Side-chain swaps in a minibinder against a Mesonia lipocalin

We started from a 65-residue minibinder, modelled with its four strands and one helix against a lipocalin family protein from Mesonia.

Target sequence: MNKNNSIRHFSFCILLFFYGAILYAQKLNSKDLIGQWYVEGTLMGDLDDHWLLPHNQSNSNCGQDFNEFLEEGKGKEVRFDLKCKPKKKAFSWQLNQNQLTLTRGAKTKEFEIERFENKQLILSHKIKPKSPHKQYFVYSIKESP

Starting binder: MAKYRRLFPIGLVYSIGNVKVYRAKDSNGQEMYLVQLKNEDYIFNMPALSYDEAVKEAKELSELQ

Computed backbone of the complex, before any changes:
């Protein structure tokens, strides 16, 4: 007959330790994406290259274009028209570890989160499934009022 | 927050298929080139430090289409 109490106690402690290790290894939570993310531009080359191609603002007189991540996987792309009125395009999003999936209408795009620190978010996207080339998109968060 | 030098395109100097090469200057005044592939789904940008390098990259990108 197996020694159930000793096995259960030992296995329970191992599982608790394993859960703790998993929690410490998890670096990104969906709540961390909630907020307004200004569109800064795209990187030229990879993360180690020194150049950013700045985002062409929809109307630089009205402020900076941004994307808003909301609760329950909702989001909005916010751009400004000639009269400084915000035009909003809804999207949905799902985060699985470092993979961020964005859906707008019938189109779904998958991104990897390459950097998420110091109020900066960098996403990457493969040009084609087998290409080694990636696009890198840079965003910065606005501090909440 | 990590800082990157900003790149400012000046003018188109070469094109092949869906790929365009712009002469550019960065925020430190360094002259360079922007190699841009544009199609219906995305815009892909690559840097080059010389015109010949930019044209080589542009031709390689156009062949991947």
């Amino acid at each position: 007959m197996n020694k159930n109490n000793s096995i259960r106690h030992f296995s329970f402690c191992i599982l608790l330790f394993f859960y703790g290790a998993i929690l410490y290894a998890q670096k990104l939570n969906s709540k961390d994406l909630i907020g307004q993310w200004y569109v800064e531009g795209t990187l030229m080359g990879d993360l180690d290259d020194h150049w950013l191609l700045p985002h062409n603002q929809s109307n630089s007189n009205c402020g900076q274009d941004f994307n808003e991540f909301l609760e329950e996987g909702k989001g909005k792309e916010v751009r400004f028209d000639l009269k400084c009125k915000p035009k909003k395009k809804a999207f949905s999003w799902q985060l699985n570890q470092n993979q961020l999936t964005l859906t707008r209408g019938a189109k779904t795009k998958e991104f990897e989160i390459e950097r998420f620190e110091n109020k900066q978010l960098i996403l990457s996207h493969k040009i084609k499934p087998k290409s080694p080339h990636k696009q890198y998109f840079v965003y910065s968060i606005k501090e909440s009022p | 927050m990590a800082k990157y030098r900003r790149l400012f395109p000046i003018g188109l100097v070469y094109s092949i298929g869906n790929v365009k090469v712009y002469r550019a200057k960065d925020s430190n005044g360094q002259e360079m080139y922007l190699v841009q592939l544009k199609n219906e789904d995305y815009i892909f940008n690559m840097p080059a430090l010389s015109y010949d390098e930019a044209v080589k990259e542009a031709k390689e990108l156009s062949e991947l289409q």

The binder's first strand paired with the target's backbone at Leu52, and its side chains spread over the target's Met44, Trp51 and Leu53. Its fourth strand reached toward the target's Ile127 and His133, and the end of its helix met Lys128. Every structure and every effect on binding here was computed rather than measured. Each variant was built on, and compared with, the best design so far, the baseline.

1. In the L7Y variant, predicted recognition of the target was far poorer than in the baseline. Leu7, on the first strand, had nestled against the target's Met44 and Trp51. Tyrosine kept Trp51 and the backbone pairing but lost Met44, while the binder's Asp26 lost its hydrogen bond to Trp51. The larger ring probably fitted this spot badly.

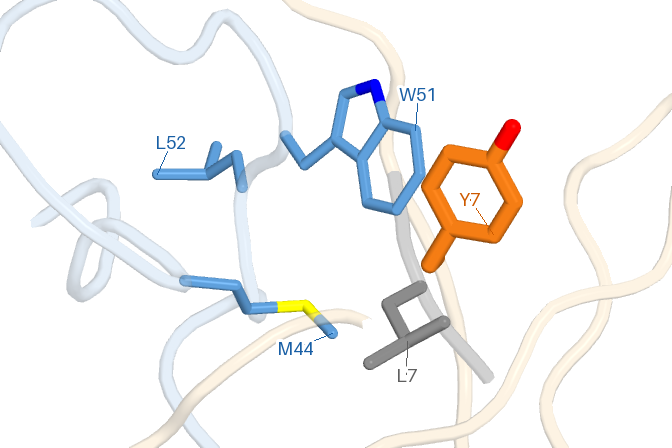
L7Y beside the target's Met44, Trp51 and Leu52, with the old side chain gray, the new one orange and target residues blue. Only one of the repeated predictions is pictured each time, with dashes for its possible hydrogen bonds; the discussion ignores those that don't recur across predictions.

2. By the model's reckoning, Y4L was about as good a binder as the baseline. Tyr4, in the opening loop, had touched the target's Leu43, His50, Leu52 and Ile122 and hydrogen-bonded to Arg115. Leucine kept only Leu52, so those extra contacts apparently added little, or were offset by a new hydrogen bond from the binder's Arg5 to the target's His50 backbone.

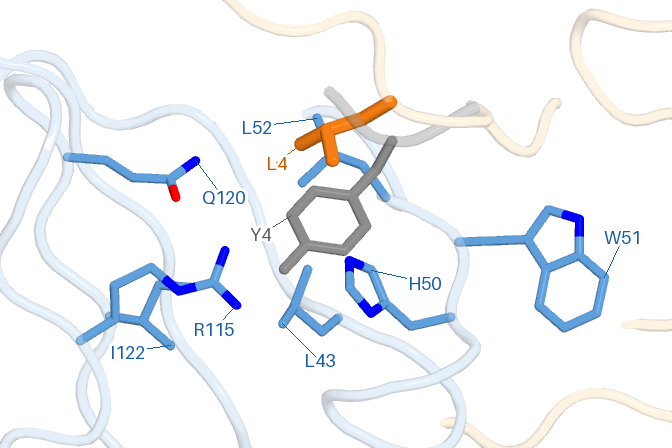
Y4L near the target's Leu43, His50, Leu52, Arg115 and Ile122.

3. With L34A+F44Y+P47R+L61I, the binder was predicted to hold the target more loosely. On the fourth strand, Tyr44 added a hydrogen bond to the target's His133, and Arg47 a salt bridge to its Asp49. But on the third strand, Ala34 gave up most of leucine's contact with the target's Met44 and Leu53, and Ile61 in the helix made no lasting contact. The lost packing may have outweighed the polar gains.

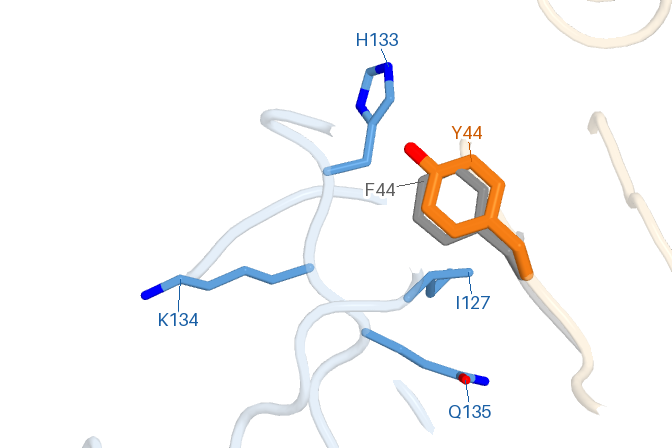
F44Y with the target's Ile127, His133, Lys134 and Gln135.

4. In the R6E variant, modelled recognition was about equal to the baseline's. This first-strand position still leaned on the target's Pro54 and now also touched Leu52. Reversing its charge seemed to matter little.

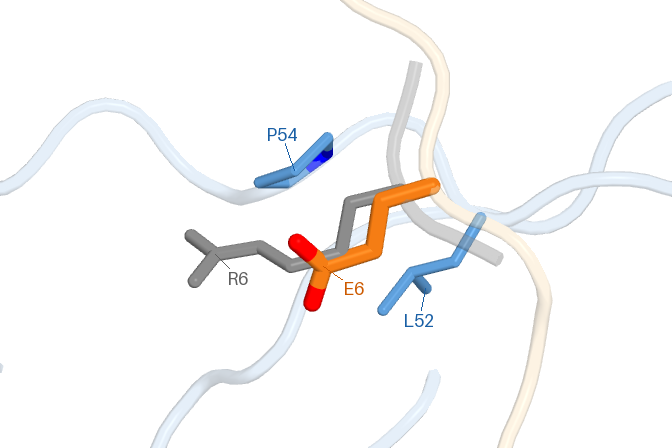
R6E beside the target's Leu52 and Pro54.

5. The model rated R5Q+M32A+M46Q+Q65L a weaker binder than the baseline. Gln5 kept the first strand paired, but both it and third-strand Ala32 stopped covering the target's Trp51, which also lost its hydrogen bond from the binder's Asp26. Gln46 still only grazed the target's Met44, and terminal Leu65 settled against its Lys128. Uncovering the tryptophan plausibly did the harm.

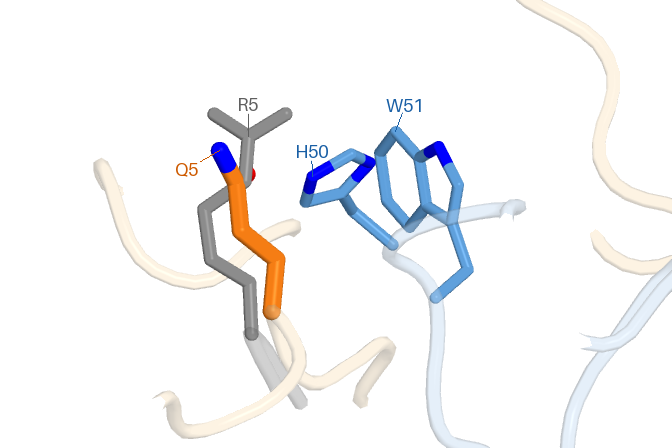
R5Q near the target's His50 and Trp51.

6. With F8K, the binder was expected to grip the target more tightly, and this became the baseline. Neither phenylalanine nor lysine at this first-strand position touched the target consistently, so the contacts did not explain the gain.

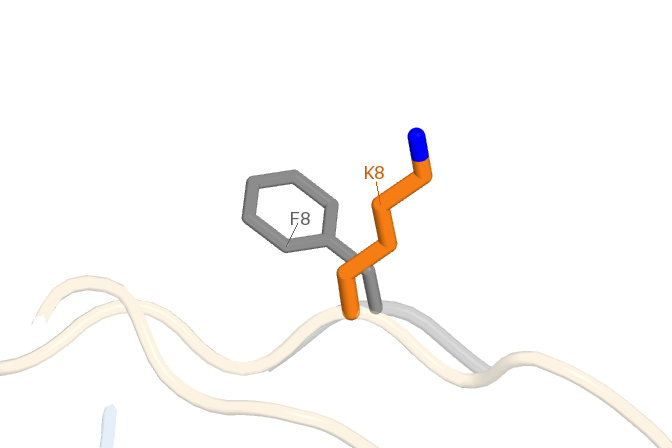
F8K, with no target residue close enough to draw.

7. In the F44Y+N45Y+P47A+L64E variant, predicted recognition improved over the baseline, and all four swaps were carried forward. On the fourth strand, Tyr44 hydrogen-bonded to the target's His133 and extended to Lys134 and Gln135. Tyr45 traded asparagine's hydrogen bond to the target's Thr42 for packing across Thr42, Met44 and Leu53, with a backbone bond to Gln135. Little Ala47 stayed against the target's Met44 and Trp51, and Glu64 in the helix added a hydrogen bond to His133. Broader packing and polar partners for the histidine may both have helped, but no swap was isolated.

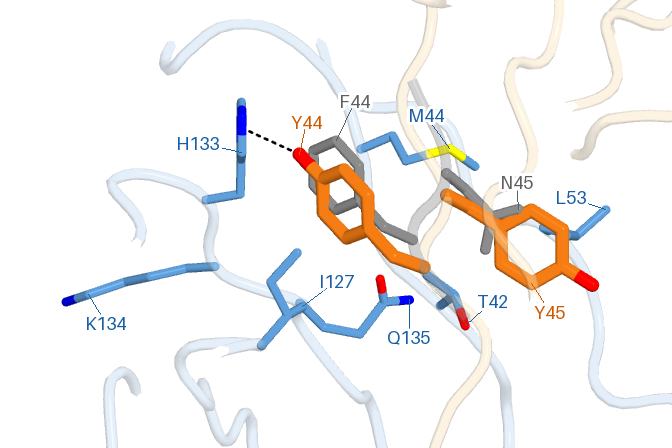
F44Y and N45Y with the target's Thr42, Met44, Leu53, Ile127, His133 and Gln135.

8. By the model's reckoning, M1N+R6E+E40G+E64L was a much weaker binder than the baseline. Asn1 lost methionine's contacts with the target's Glu40 and Gln120, Glu6 stayed on its Pro54, and Gly40, in a loop, only brushed its Lys107. Restoring Leu64 removed a hydrogen bond to the target's His133, and the binder's Ala47 and Leu49 came off Trp51. Loosening at both patches could account for the drop.

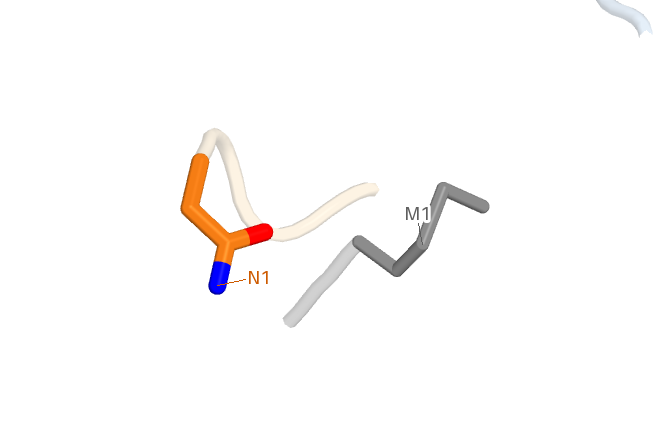
M1N, with the old binder laid onto the new pose and no target residue close enough to draw.

9. With K3G+Q30R+Y42F+L61P, the predicted hold was far looser. Gly3 removed a positive charge near the target's Arg115, and Arg30 lost a faint contact with its Trp51. On the fourth strand, Phe42 left the target's Ile127 for Lys109, Phe111, His125 and Phe137. Meanwhile, the binder's Pro61 and Tyr44 were both off the target's His133. Proline lacks the backbone hydrogen a helix needs, so it may have unsettled this end.

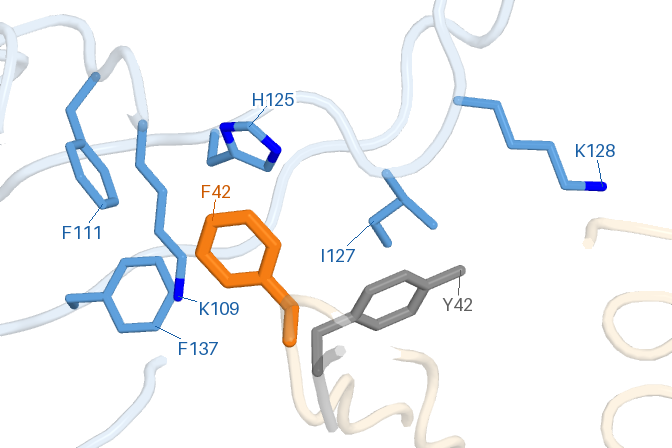
Y42F among the target's Lys109, Phe111, His125, Ile127 and Phe137.

10. In the Y4L+P9G+Y45R+L49K variant, computed recognition fell far below the baseline's. First-strand Gly9 lost the target's Leu53, Arg45 lost its Thr42 and Gln135, and Lys49, in a loop, left its Trp51. Leu4 dropped a hydrogen bond to the target's Gln120, though that swap alone had been tolerated earlier. Glycine and charged side chains were probably poor cover for this greasy surface.

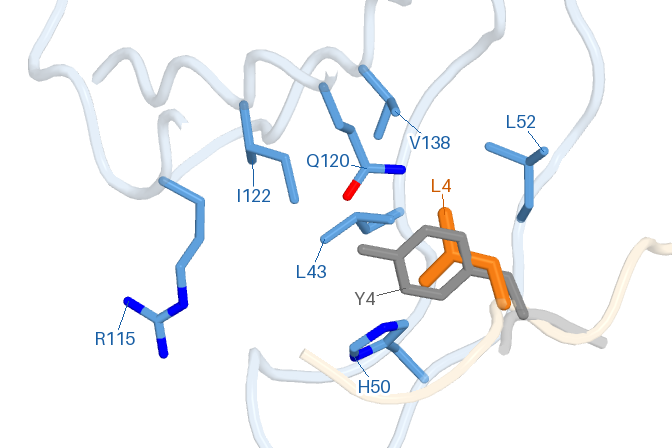
Y4L near the target's Leu43, His50, Leu52 and Gln120.

11. The model judged M46E about as good a binder as the baseline. On the fourth strand, methionine had only grazed the target's Met44, and glutamate grazed Met44 and His133. So marginal a position apparently had room for a charge.

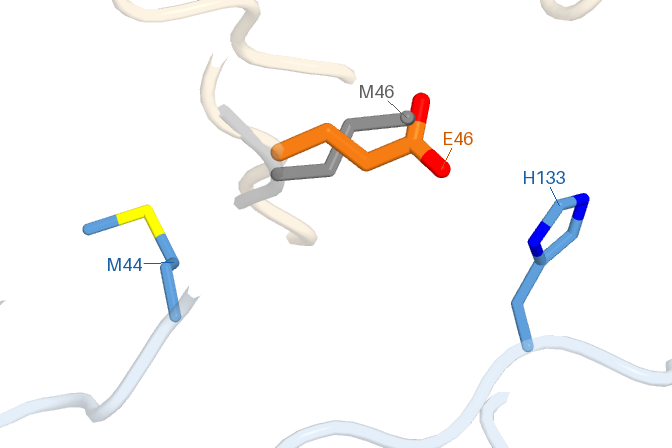
M46E near the target's Met44 and His133.

12. With A47R, the binder was predicted to hold on more loosely. Arginine kept alanine's contacts with the target's Met44 and Trp51 and formed a salt bridge to its Asp49. However, the binder's Arg5 lost its own bridge to Asp49, and Tyr4 lost the target's Gln120. The new arginine seemed to have displaced a partner rather than added one.

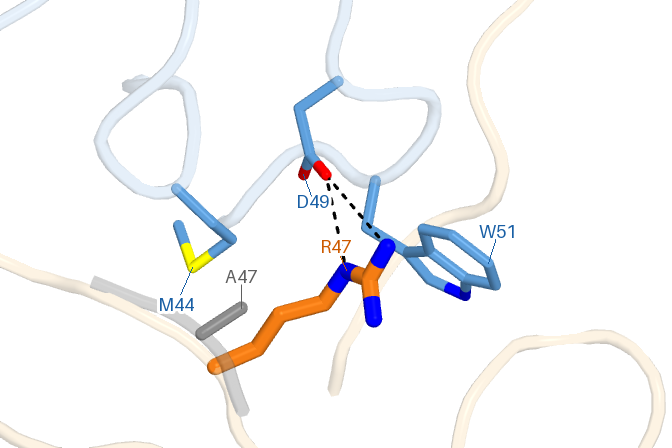
A47R with the target's Met44, Asp49 and Trp51.

13. In the L34P+L37F+Y45R+L61F variant, predicted recognition was much poorer than in the baseline. On the third strand, Pro34 lost the target's Leu53, and Phe37 lost a slight touch on its Ile127. Arg45 hydrogen-bonded to the target's Thr42 but lost Gln135, while Phe61 reached Ile127 as well as His133. Proline may have disrupted the binder's sheet, though the swaps could not be separated.

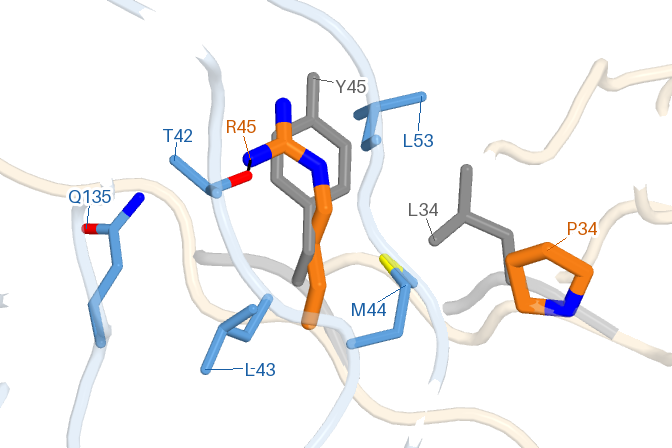
Y45R and L34P near the target's Thr42, Met44, Leu53 and Gln135.

14. By the model's reckoning, D26Y+L34F+M46W+Q65N was a far weaker binder. On the second strand, Tyr26 still lay against the target's Trp51 but lost aspartate's hydrogen bond to it. Phe34 kept the target's Met44 and Leu53, and Trp46 and Asn65 stayed marginal. The lost bond or crowding by the new rings may have contributed, but the contacts hardly explained so large a fall.

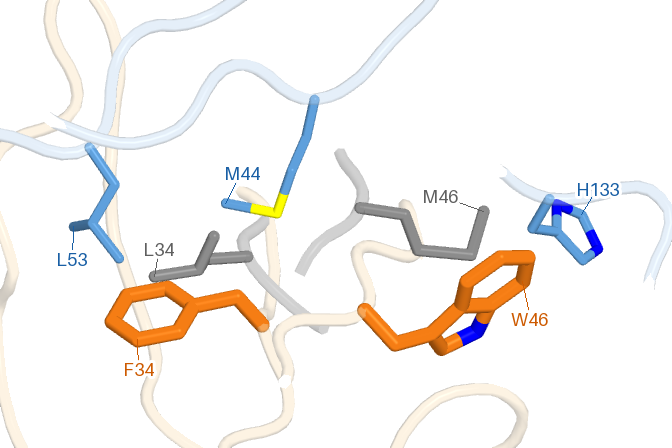
L34F and M46W near the target's Met44, Leu53 and His133.

15. With R5N+Y44W+L49E+L61Y, the modelled grip was much looser. Asn5 lost the salt bridge to the target's Asp49, and Glu49 left its Trp51. Trp44 abandoned the target's Ile127 and His133 for Met44 and Leu53, while Tyr61 moved from His133 to Ile127. Stripping partners from the histidine again went with a poor result, and was perhaps part of the cause.

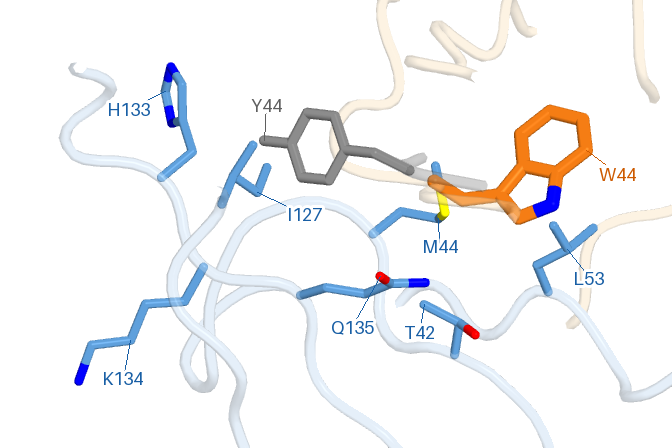
Y44W with the target's Met44, Leu53, Ile127 and His133.

16. In the M32L variant, predicted recognition about matched the baseline's. Leucine on the third strand sat more firmly against the target's Trp51 than methionine had, while the binder's Tyr4 lost its packing against the target's Gln120. Either hydrophobic side chain seemed adequate.

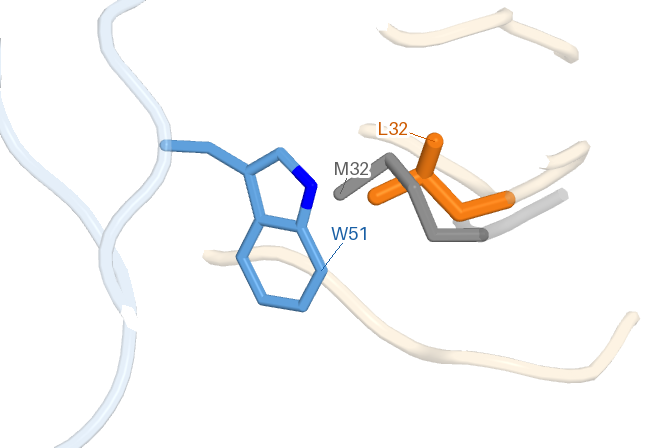
M32L beside the target's Trp51.

17. The model rated M1N+N28R+M46E+A47P about as good a binder as the baseline. Asn1 lost the target's Glu40 and Gln120, Arg28 in a loop gained a salt bridge to its Asp49, and Glu46 stayed peripheral. Pro47 covered the target's Met44 and Trp51 as alanine had. Either compact residue apparently fitted there, although gains and losses could have cancelled.

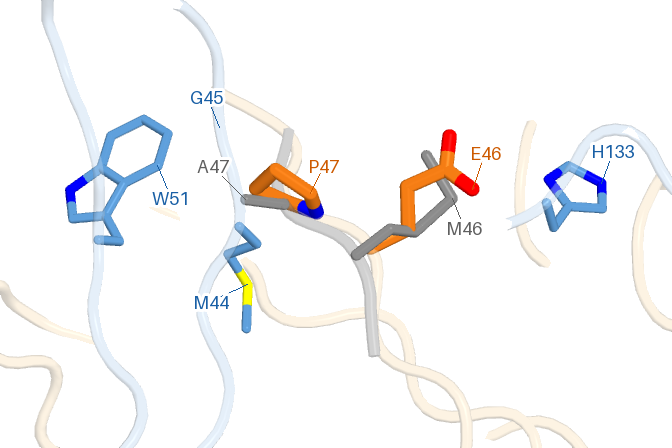
A47P and M46E near the target's Met44, Gly45, Trp51 and His133.

18. With I43T, the binder was expected to hold about as tightly as the baseline. This fourth-strand position went from skimming the target's Gln135 to a backbone hydrogen bond with it. That bond needs no particular side chain, and it brought no evident gain.

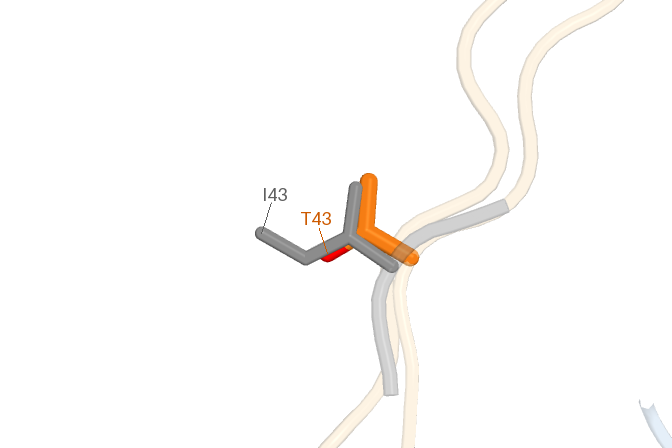
I43T, with no target residue close enough to draw.

19. In the M1R+L7D+I43H+E64W variant, predicted recognition was far poorer, and the model could not place the binder reliably. The swaps replaced Met1 by the target's Gln120, Leu7 on its Trp51 and Leu53, Ile43 near its Gln135, and Glu64 at its His133. Putting aspartate's charge into the hydrophobic centre was a likely culprit, but the new contacts could not be read.

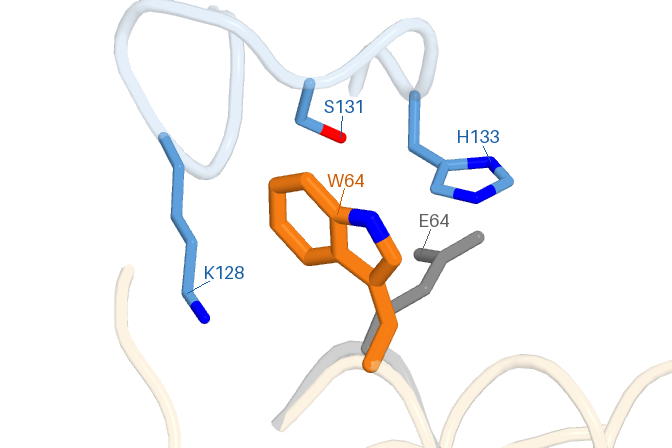
E64W near the target's Lys128, Ser131 and His133, with the variant laid onto the earlier design's pose.

The best design overall was therefore variant 7, carrying F8K+F44Y+N45Y+P47A+L64E. It was predicted to bind far better than the start, with a confidently modelled interface.

Final binder: MAKYRRLKPIGLVYSIGNVKVYRAKDSNGQEMYLVQLKNEDYIYYMAALSYDEAVKEAKELSEEQ

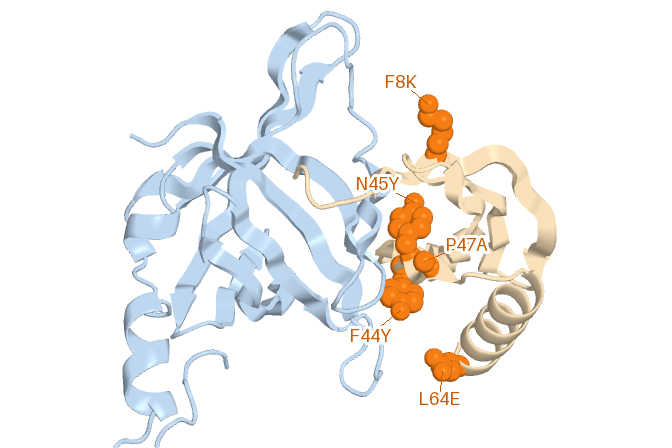
The final complex, with the target pale blue, the binder pale orange and side chains that differ from the start as orange spheres.

So what did this target want? The predictions favored backbone pairing through the binder's Arg5 and Leu7, and close cover of the target's Met44, Trp51 and Leu53. That cover came from leucines at binder positions 7, 34 and 49, Pro9, aromatic Tyr45 and a compact residue at 47, with Asp26 hydrogen-bonding to the tryptophan. At the target's His133, they favored hydrogen bonds from Tyr44 and Glu64, with Leu61 packed alongside. They also favored Lys8, for reasons unclear, and tolerated the single swaps at 4, 6, 32, 43 and 46.

The clearest things to avoid were tyrosine at 7 and arginine at 47, each tested alone. Evidence from grouped swaps also argued, less firmly, against charges at 7, 45 and 49, tryptophan at 44, and proline at 34 or 61. On this surface, the predictions favored a well-fitted hydrophobic side chain over an extra salt bridge.